Fitting a Minibinder to a PepSY-like Protein from Hymenobacter

A protein surface built mostly of loops poses a problem of mixed chemistry. Its charged side chains, aromatic rings and backbone groups lie close together, and a binder must compensate each for the water it displaces. Such a site was the subject here, on a beta-lactamase-inhibitor-like PepSY-like domain-containing protein from Hymenobacter. All structures and binding effects were computed, and none was measured by experiment.

The target sequence: MKSPLLLLLAFLLWGPAGRAQSIPPAQVPPLTFVALQQLYPQAREVKWKRSQGWYQASYSQNQTQHLVRFDANGDVQATGDDMPIEALPEPVRYTLTNHFPSRKFCQAYKVLNTHTGAITYEMATCESYFSRTVVLTPNGQKLPRTYRW

The starting binder, with three helices and 65 residues: SELEENYRRNLPRVREVLKELGVEVPEKDIEHFARELAEDGEYQTLADVRPLVLEFIAAVEARNQ

Co-folded model of the target and the binder:
């Protein structure tokens, strides 16, 4: 095929490994869909994403945004709460300003790994060629590129 | 600086992948992407860079719509 647009659209739909992709509810494993309904019955405006090893529901509850990550069996792997960029810990904000000056961040989540208890902060870029989130520890340390848990 | 060193190393690799794919992108966009990429770190091989360039191309196409 000679059209780069058609190749690009095909890659966008399937994406490289380790990139979260929006999916319709019909592509969510039945156990995972049921788990969301049972654990988060008040969730509104649910949007699903899939990545390697997990399914993420982003939802609204009480006018705040949340995320929960499940495996295919409906077991919770991580939870996250939306937070203002300005409320991020000072070491995290320092890293964003000094090590990511070319990016604009519009959304942040405080994420709990439910198996280890580890806290990370995930910042989504906007108006950027680079769609990958930045994941930092509370001390502002960057995690390895292979951190996709 | 570390960011400038990463930029200098990454930019030729981004250009090489674009050439491999036969995709033309404005130089301004290539340079901006390479600076964003430098913030991620240093990439050692074309294989490391190629998936990120595919994301970049997709983002460029989306903005032109």

The starting design had no reliably predicted position on the target. Each step edited the running best and was compared with it. Edited residues always belong to the binder.

The first step, E55L, replaced an acid in helix 3 that had no assignable partner. The edit appeared to have no real effect on predicted binding. The leucine variant also lacked a convincing placement, and the starting design remained the running best.

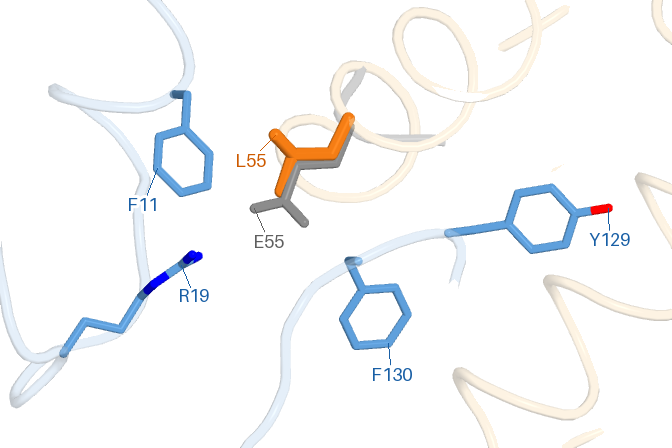
E55L near target F11, R19, Y129 and F130, with the old binder laid onto the new pose, the old side chain gray, the new one orange and target residues blue. Here and below, any dashes link polar atoms that lie close in one sampled model; only those that persist from model to model count as bonds in the text.

Next came D29L+A58I, in helices 2 and 3, where contacts were likewise undefined. In this mutant, predicted binding stayed about level. The added hydrophobic surface produced no settled complex, and the pair was set aside.

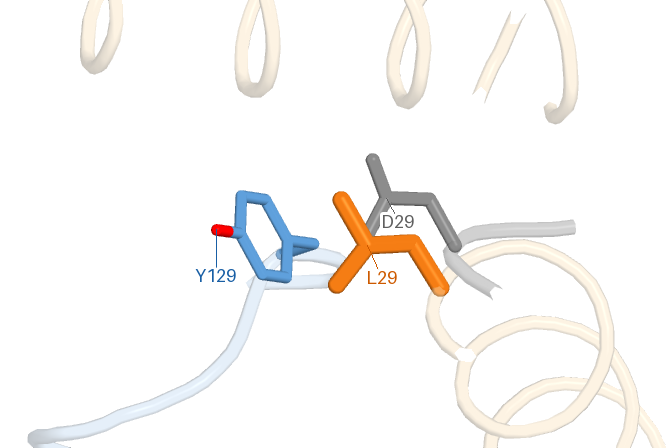
D29L beside target Y129.

D40M exchanged an acid in helix 2, with no known partner, for a flexible nonpolar chain. Modelled binding was essentially unaffected. The binder still had no dependable pose, so the edit was not kept.

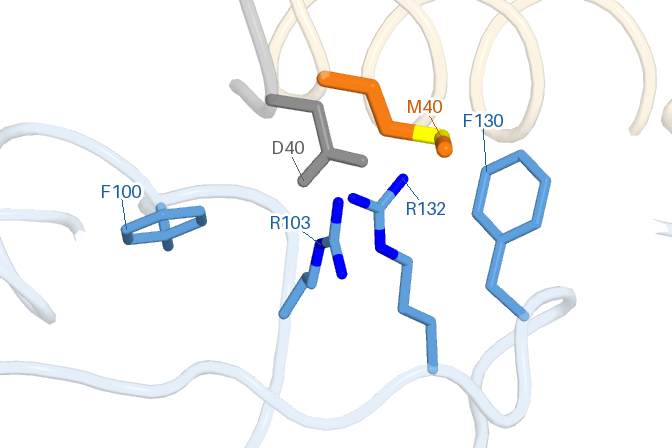
D40M with target F100, R103, F130 and R132.

E36L+E55Q was then examined, removing charges of undetermined role from helices 2 and 3. Computed binding was little changed, and the pair was dropped. A tie between two designs that could not be placed said little about whether either acid mattered.

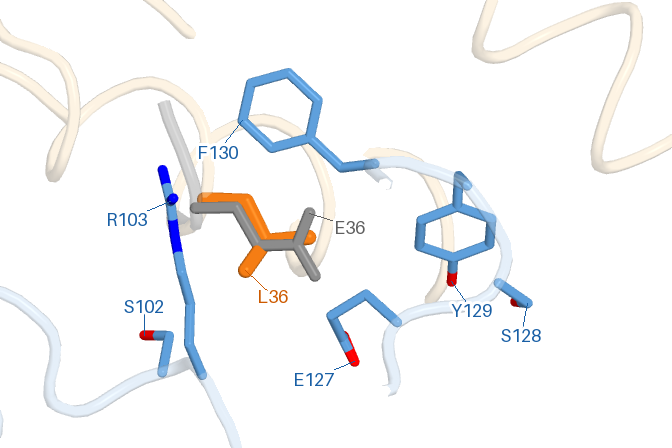
E36L near target S102, R103, Y129 and F130.

R63K swapped one basic residue for another at the end of helix 3, again without established contacts. The variant was predicted to bind about as well as the running best. Its position remained uncertain, and R63 stayed.

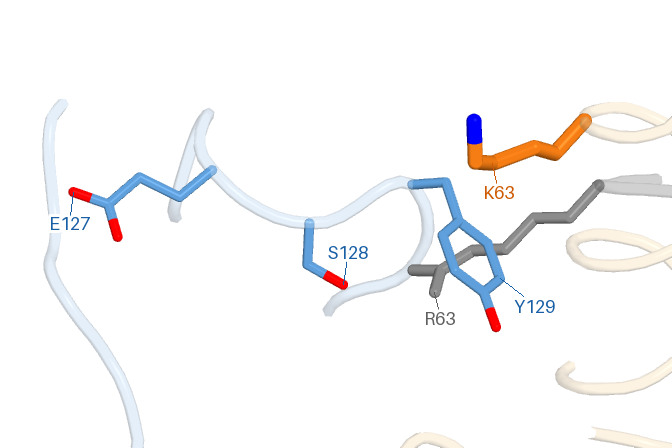
R63K with target E127, S128 and Y129.

R9I+R13M replaced two arginines, a turn apart in helix 1 and with no defined partners, by nonpolar residues. According to the prediction, the pair made the binder far better at holding the target, and the variant became the running best. A credible complex emerged, with helices 2 and 3 against the target loops bearing R103 and F130. Yet neither I9 nor M13 touched the target consistently. Removing positive charge may have eased the approach to a basic site, or the new residues may have steadied the binder's fold. The two edits could not be credited separately.

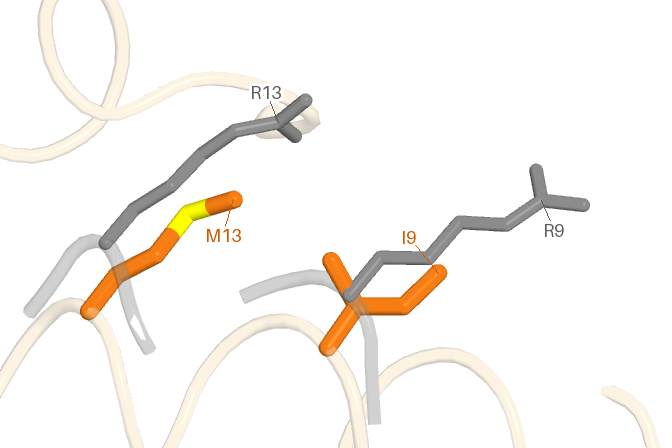
R9I+R13M, with no target residue near enough to be drawn.

V23E+E36W combined an edit at a loop valine, which had no lasting target contact, with one in helix 2. There E36 lay against target R103, F130 and S131, hydrogen bonding to S131 and, through its own backbone, to R103. The pair appeared to impair predicted binding severely and was discarded. No reliable pose survived. A bulky indole was probably a poor substitute for a carboxylate among these polar groups, although the new charge at position 23 could also have contributed.

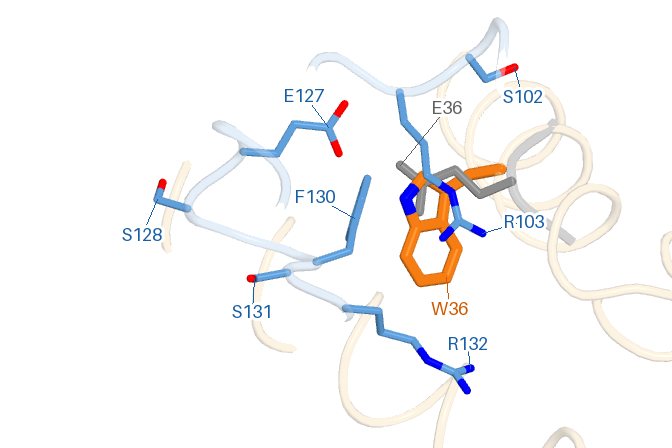
E36W among target R103, F130, S131 and R132.

E36T+N64D shortened the same glutamate and changed a terminal helix 3 residue that had no regular partner. In this mutant, modelled binding was greatly diminished, and E36 and N64 were retained. The complex again became indeterminate. Since both a large and a small replacement had fared badly, the reach and charge of E36 seemed important, though neither had been tested alone.

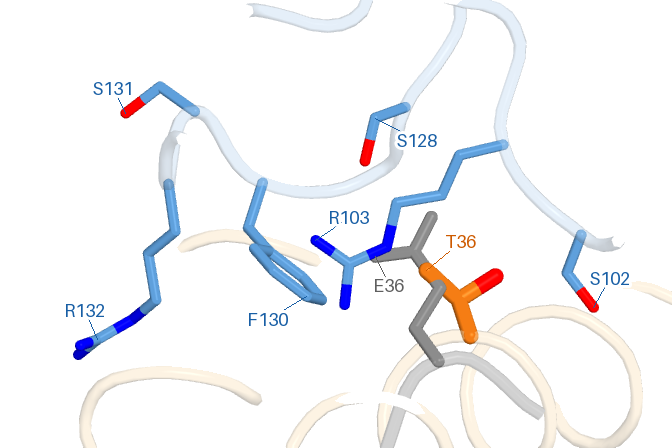
E36T among target R103, F130, S131 and R132.

E39W+E61G removed two engaged acids. E39, in helix 2, rested on target F100, P101 and S102, formed a salt bridge with R103, and hydrogen bonded to the side chain and backbone of S102. Its own backbone bonded to target K142. E61, in helix 3, paired with target K2. Predicted binding suffered heavily, and the edits were rejected. The variant could not be placed with confidence. Tryptophan could not have reproduced the glutamate's polar network, and glycine may also have loosened helix 3.

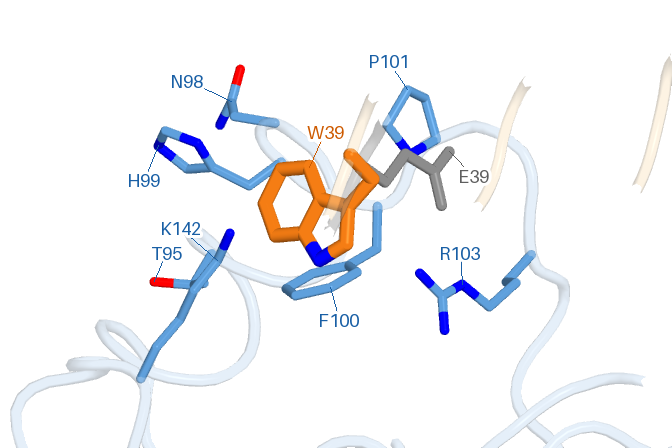
E39W near target F100, P101, R103 and K142, with the variant laid onto the earlier design's pose.

E39K+F56H was examined next, reversing the charge of that same glutamate and altering a helix 3 ring that lay on target F130. Computed binding was sharply reduced, so the running best stood. The defined pose was lost. Lysine would be expected to repel target R103, and histidine offered F130 a more polar partner, so either edit might have been responsible.

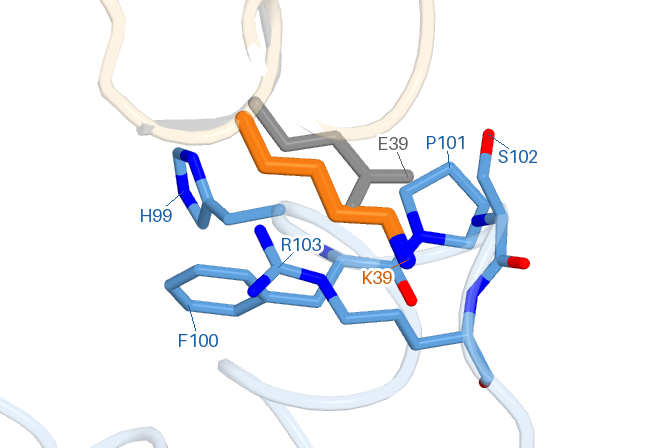
E39K near target F100, P101, S102 and R103, with the variant laid onto the earlier design's pose.

L46E+L52P changed two leucines in helix 3. L46 had no persistent target contact, whereas L52 leaned on target R132. The variant was predicted to bind more tightly and became the running best. E46 remained unengaged, and P52 only grazed target F130 and R132. Elsewhere, binder E36 gained a hydrogen bond to the R132 backbone, while binder H32 lost one to the backbone of target S102. Proline may have adjusted the helix, or the extra acid may have suited the basic site, but the contacts did not clearly explain the gain.

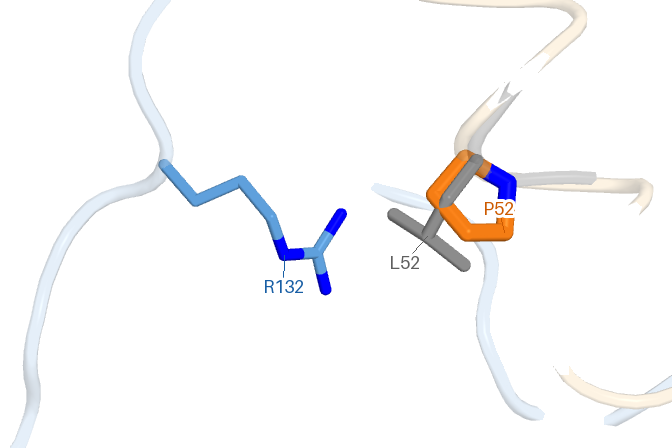
L52P beside target R132, with the old binder laid onto the new pose.

L3A+D29W trimmed a helix 1 leucine that touched target P101 and enlarged a helix 2 aspartate that lay against target Y129 and hydrogen bonded to it. According to the prediction, the binder became far worse at holding the target, and neither edit was kept. A3 no longer reached P101, and W29 touched Y129 without the hydrogen bond. Binder E36 gained packing on F130 and binder R63 a hydrogen bond to Y129. However, E36 lost its packing on S131 and its bond to the R132 backbone, and binder D40 lost a salt bridge to R132. The damage thus seemed to spread beyond the edited positions.

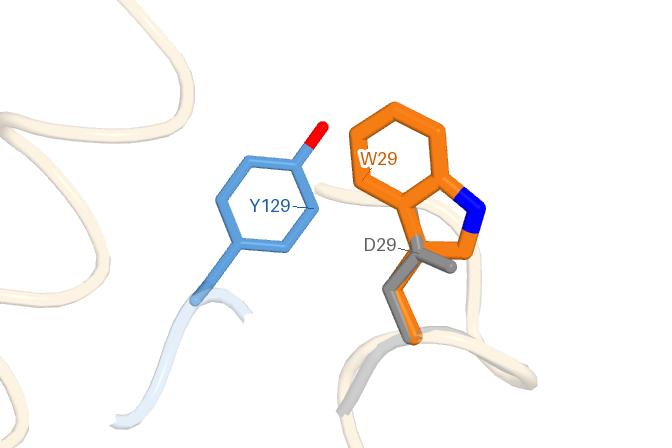
D29W beside target Y129, with the old binder laid onto the new pose.

H32Q replaced a helix 2 histidine that only brushed target S102 and S128. The edit appeared to improve predicted binding and was carried forward. Q32 hydrogen bonded to the S102 backbone and lay against target F130, although the bond from binder E36 to the R132 backbone disappeared. The flexible amide probably reached the loop more comfortably than the ring had. As a lone edit, it could be credited with the gain.

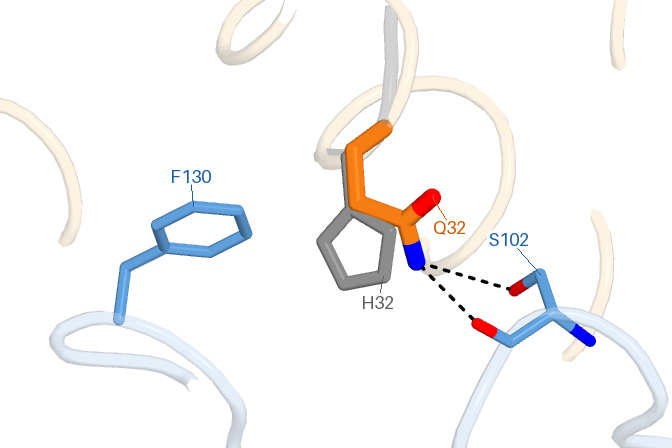
H32Q with target S102 and F130, with the old binder laid onto the new pose.

R8K+L21R altered two helix 1 residues that made no sustained contact with the target. In this mutant, predicted binding was roughly preserved, and the running best was unchanged. Neither new side chain found a partner. The added positive charge was tolerated, suggesting that net charge alone did not govern the outcomes.

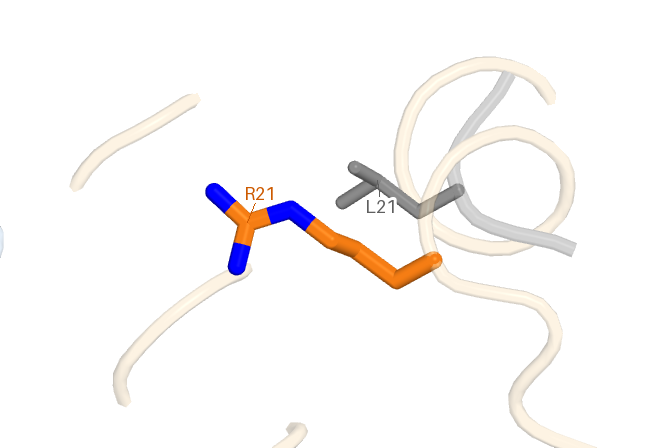
L21R, with no target residue near enough to be drawn.

F56Q+I57G changed neighbors in helix 3, of which F56 rested on target F130 and I57 had no steady partner. Modelled binding suffered greatly, and the pair was abandoned. The binder took a different pose, with neither new residue engaging the target. Together with the earlier F56H variant, this suggested that F130 preferred a nonpolar ring, though glycine could also have destabilized the helix.

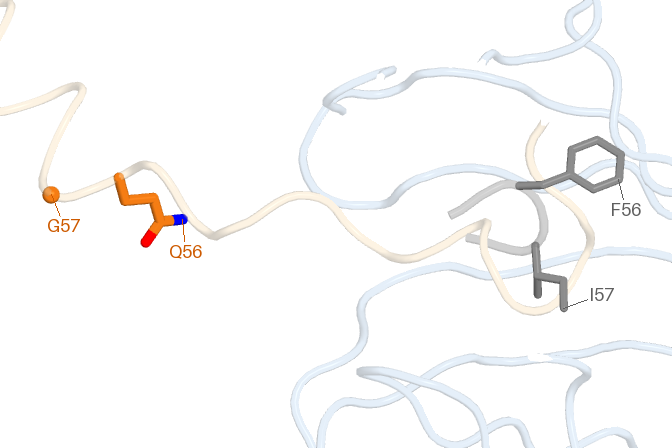
F56Q+I57G, with the old binder laid onto the new pose and no target residue near enough to be drawn.

I57L+E61W was then examined in helix 3, where neither residue now held a regular target contact. Computed binding was diminished, and the edits were not adopted. L57 and W61 made no lasting contacts either, so the interface offered no explanation.

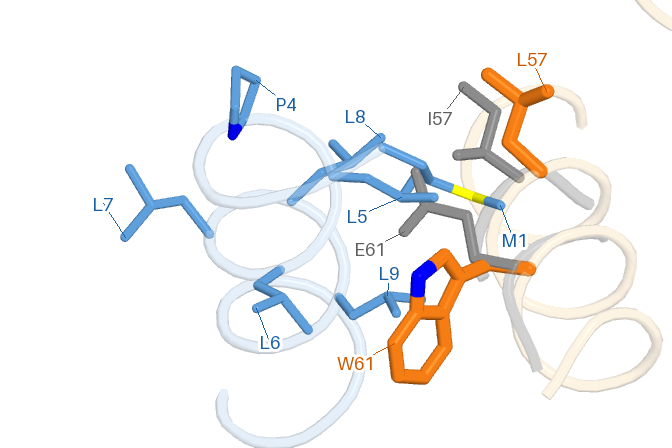
I57L+E61W near target M1 and P4 through L9.

L21I+E61I placed isoleucines at unengaged positions in helices 1 and 3. The variant was predicted to bind about as tightly as the running best, which was retained. I21 touched target L7, I61 found no partner, and the backbone of binder D40 lost its hydrogen bond to target K142. The gain and the loss may have offset each other.

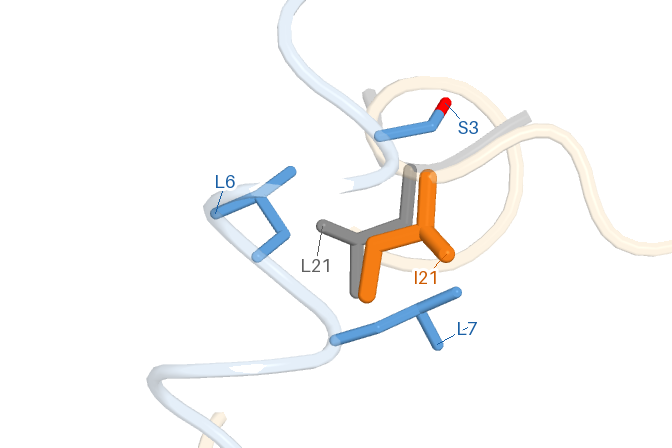
L21I near target S3, L6 and L7, with the old binder laid onto the new pose.

The best design overall carried R9I+R13M+H32Q+L46E+L52P. It had a confidently modelled interface and was predicted to bind far better than the start.

Its sequence: SELEENYRINLPMVREVLKELGVEVPEKDIEQFARELAEDGEYQTEADVRPPVLEFIAAVEARNQ

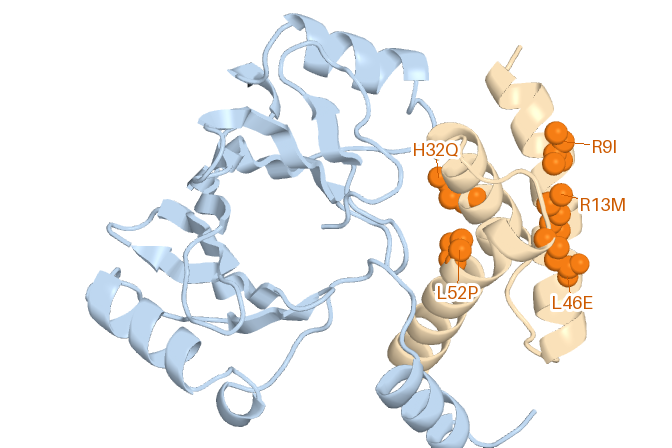
The whole final complex, with the target pale blue, the binder pale orange and side chains that differ from the start shown as orange spheres.

For this target, the predictions favored an acidic, hydrogen-bonding face on helix 2. Binder E39 and D40 paired with target R103, E39 and Q32 bonded to the S102 backbone, E36 to S131, and D29 to Y129. Beside these, the target's aromatic rings called for nonpolar cover, supplied by binder F33, F56 and A59 on F130 and by A59 and V60 on Y129. Binder E55 and Y43 gave target R132 a salt bridge and a hydrogen bond, and binder L3 covered target P101. Away from the interface, the favored pairs were I9 with M13 and E46 with P52.

The predictions argued against tryptophan at 29, 36 or 39, threonine at 36, lysine at 39, polar replacements for F56 and glycine in helix 3, although each of these was seen only alongside another edit. The one gain traceable to a single edit favored glutamine at 32, a flexible amide able to meet the target's backbone while resting against F130.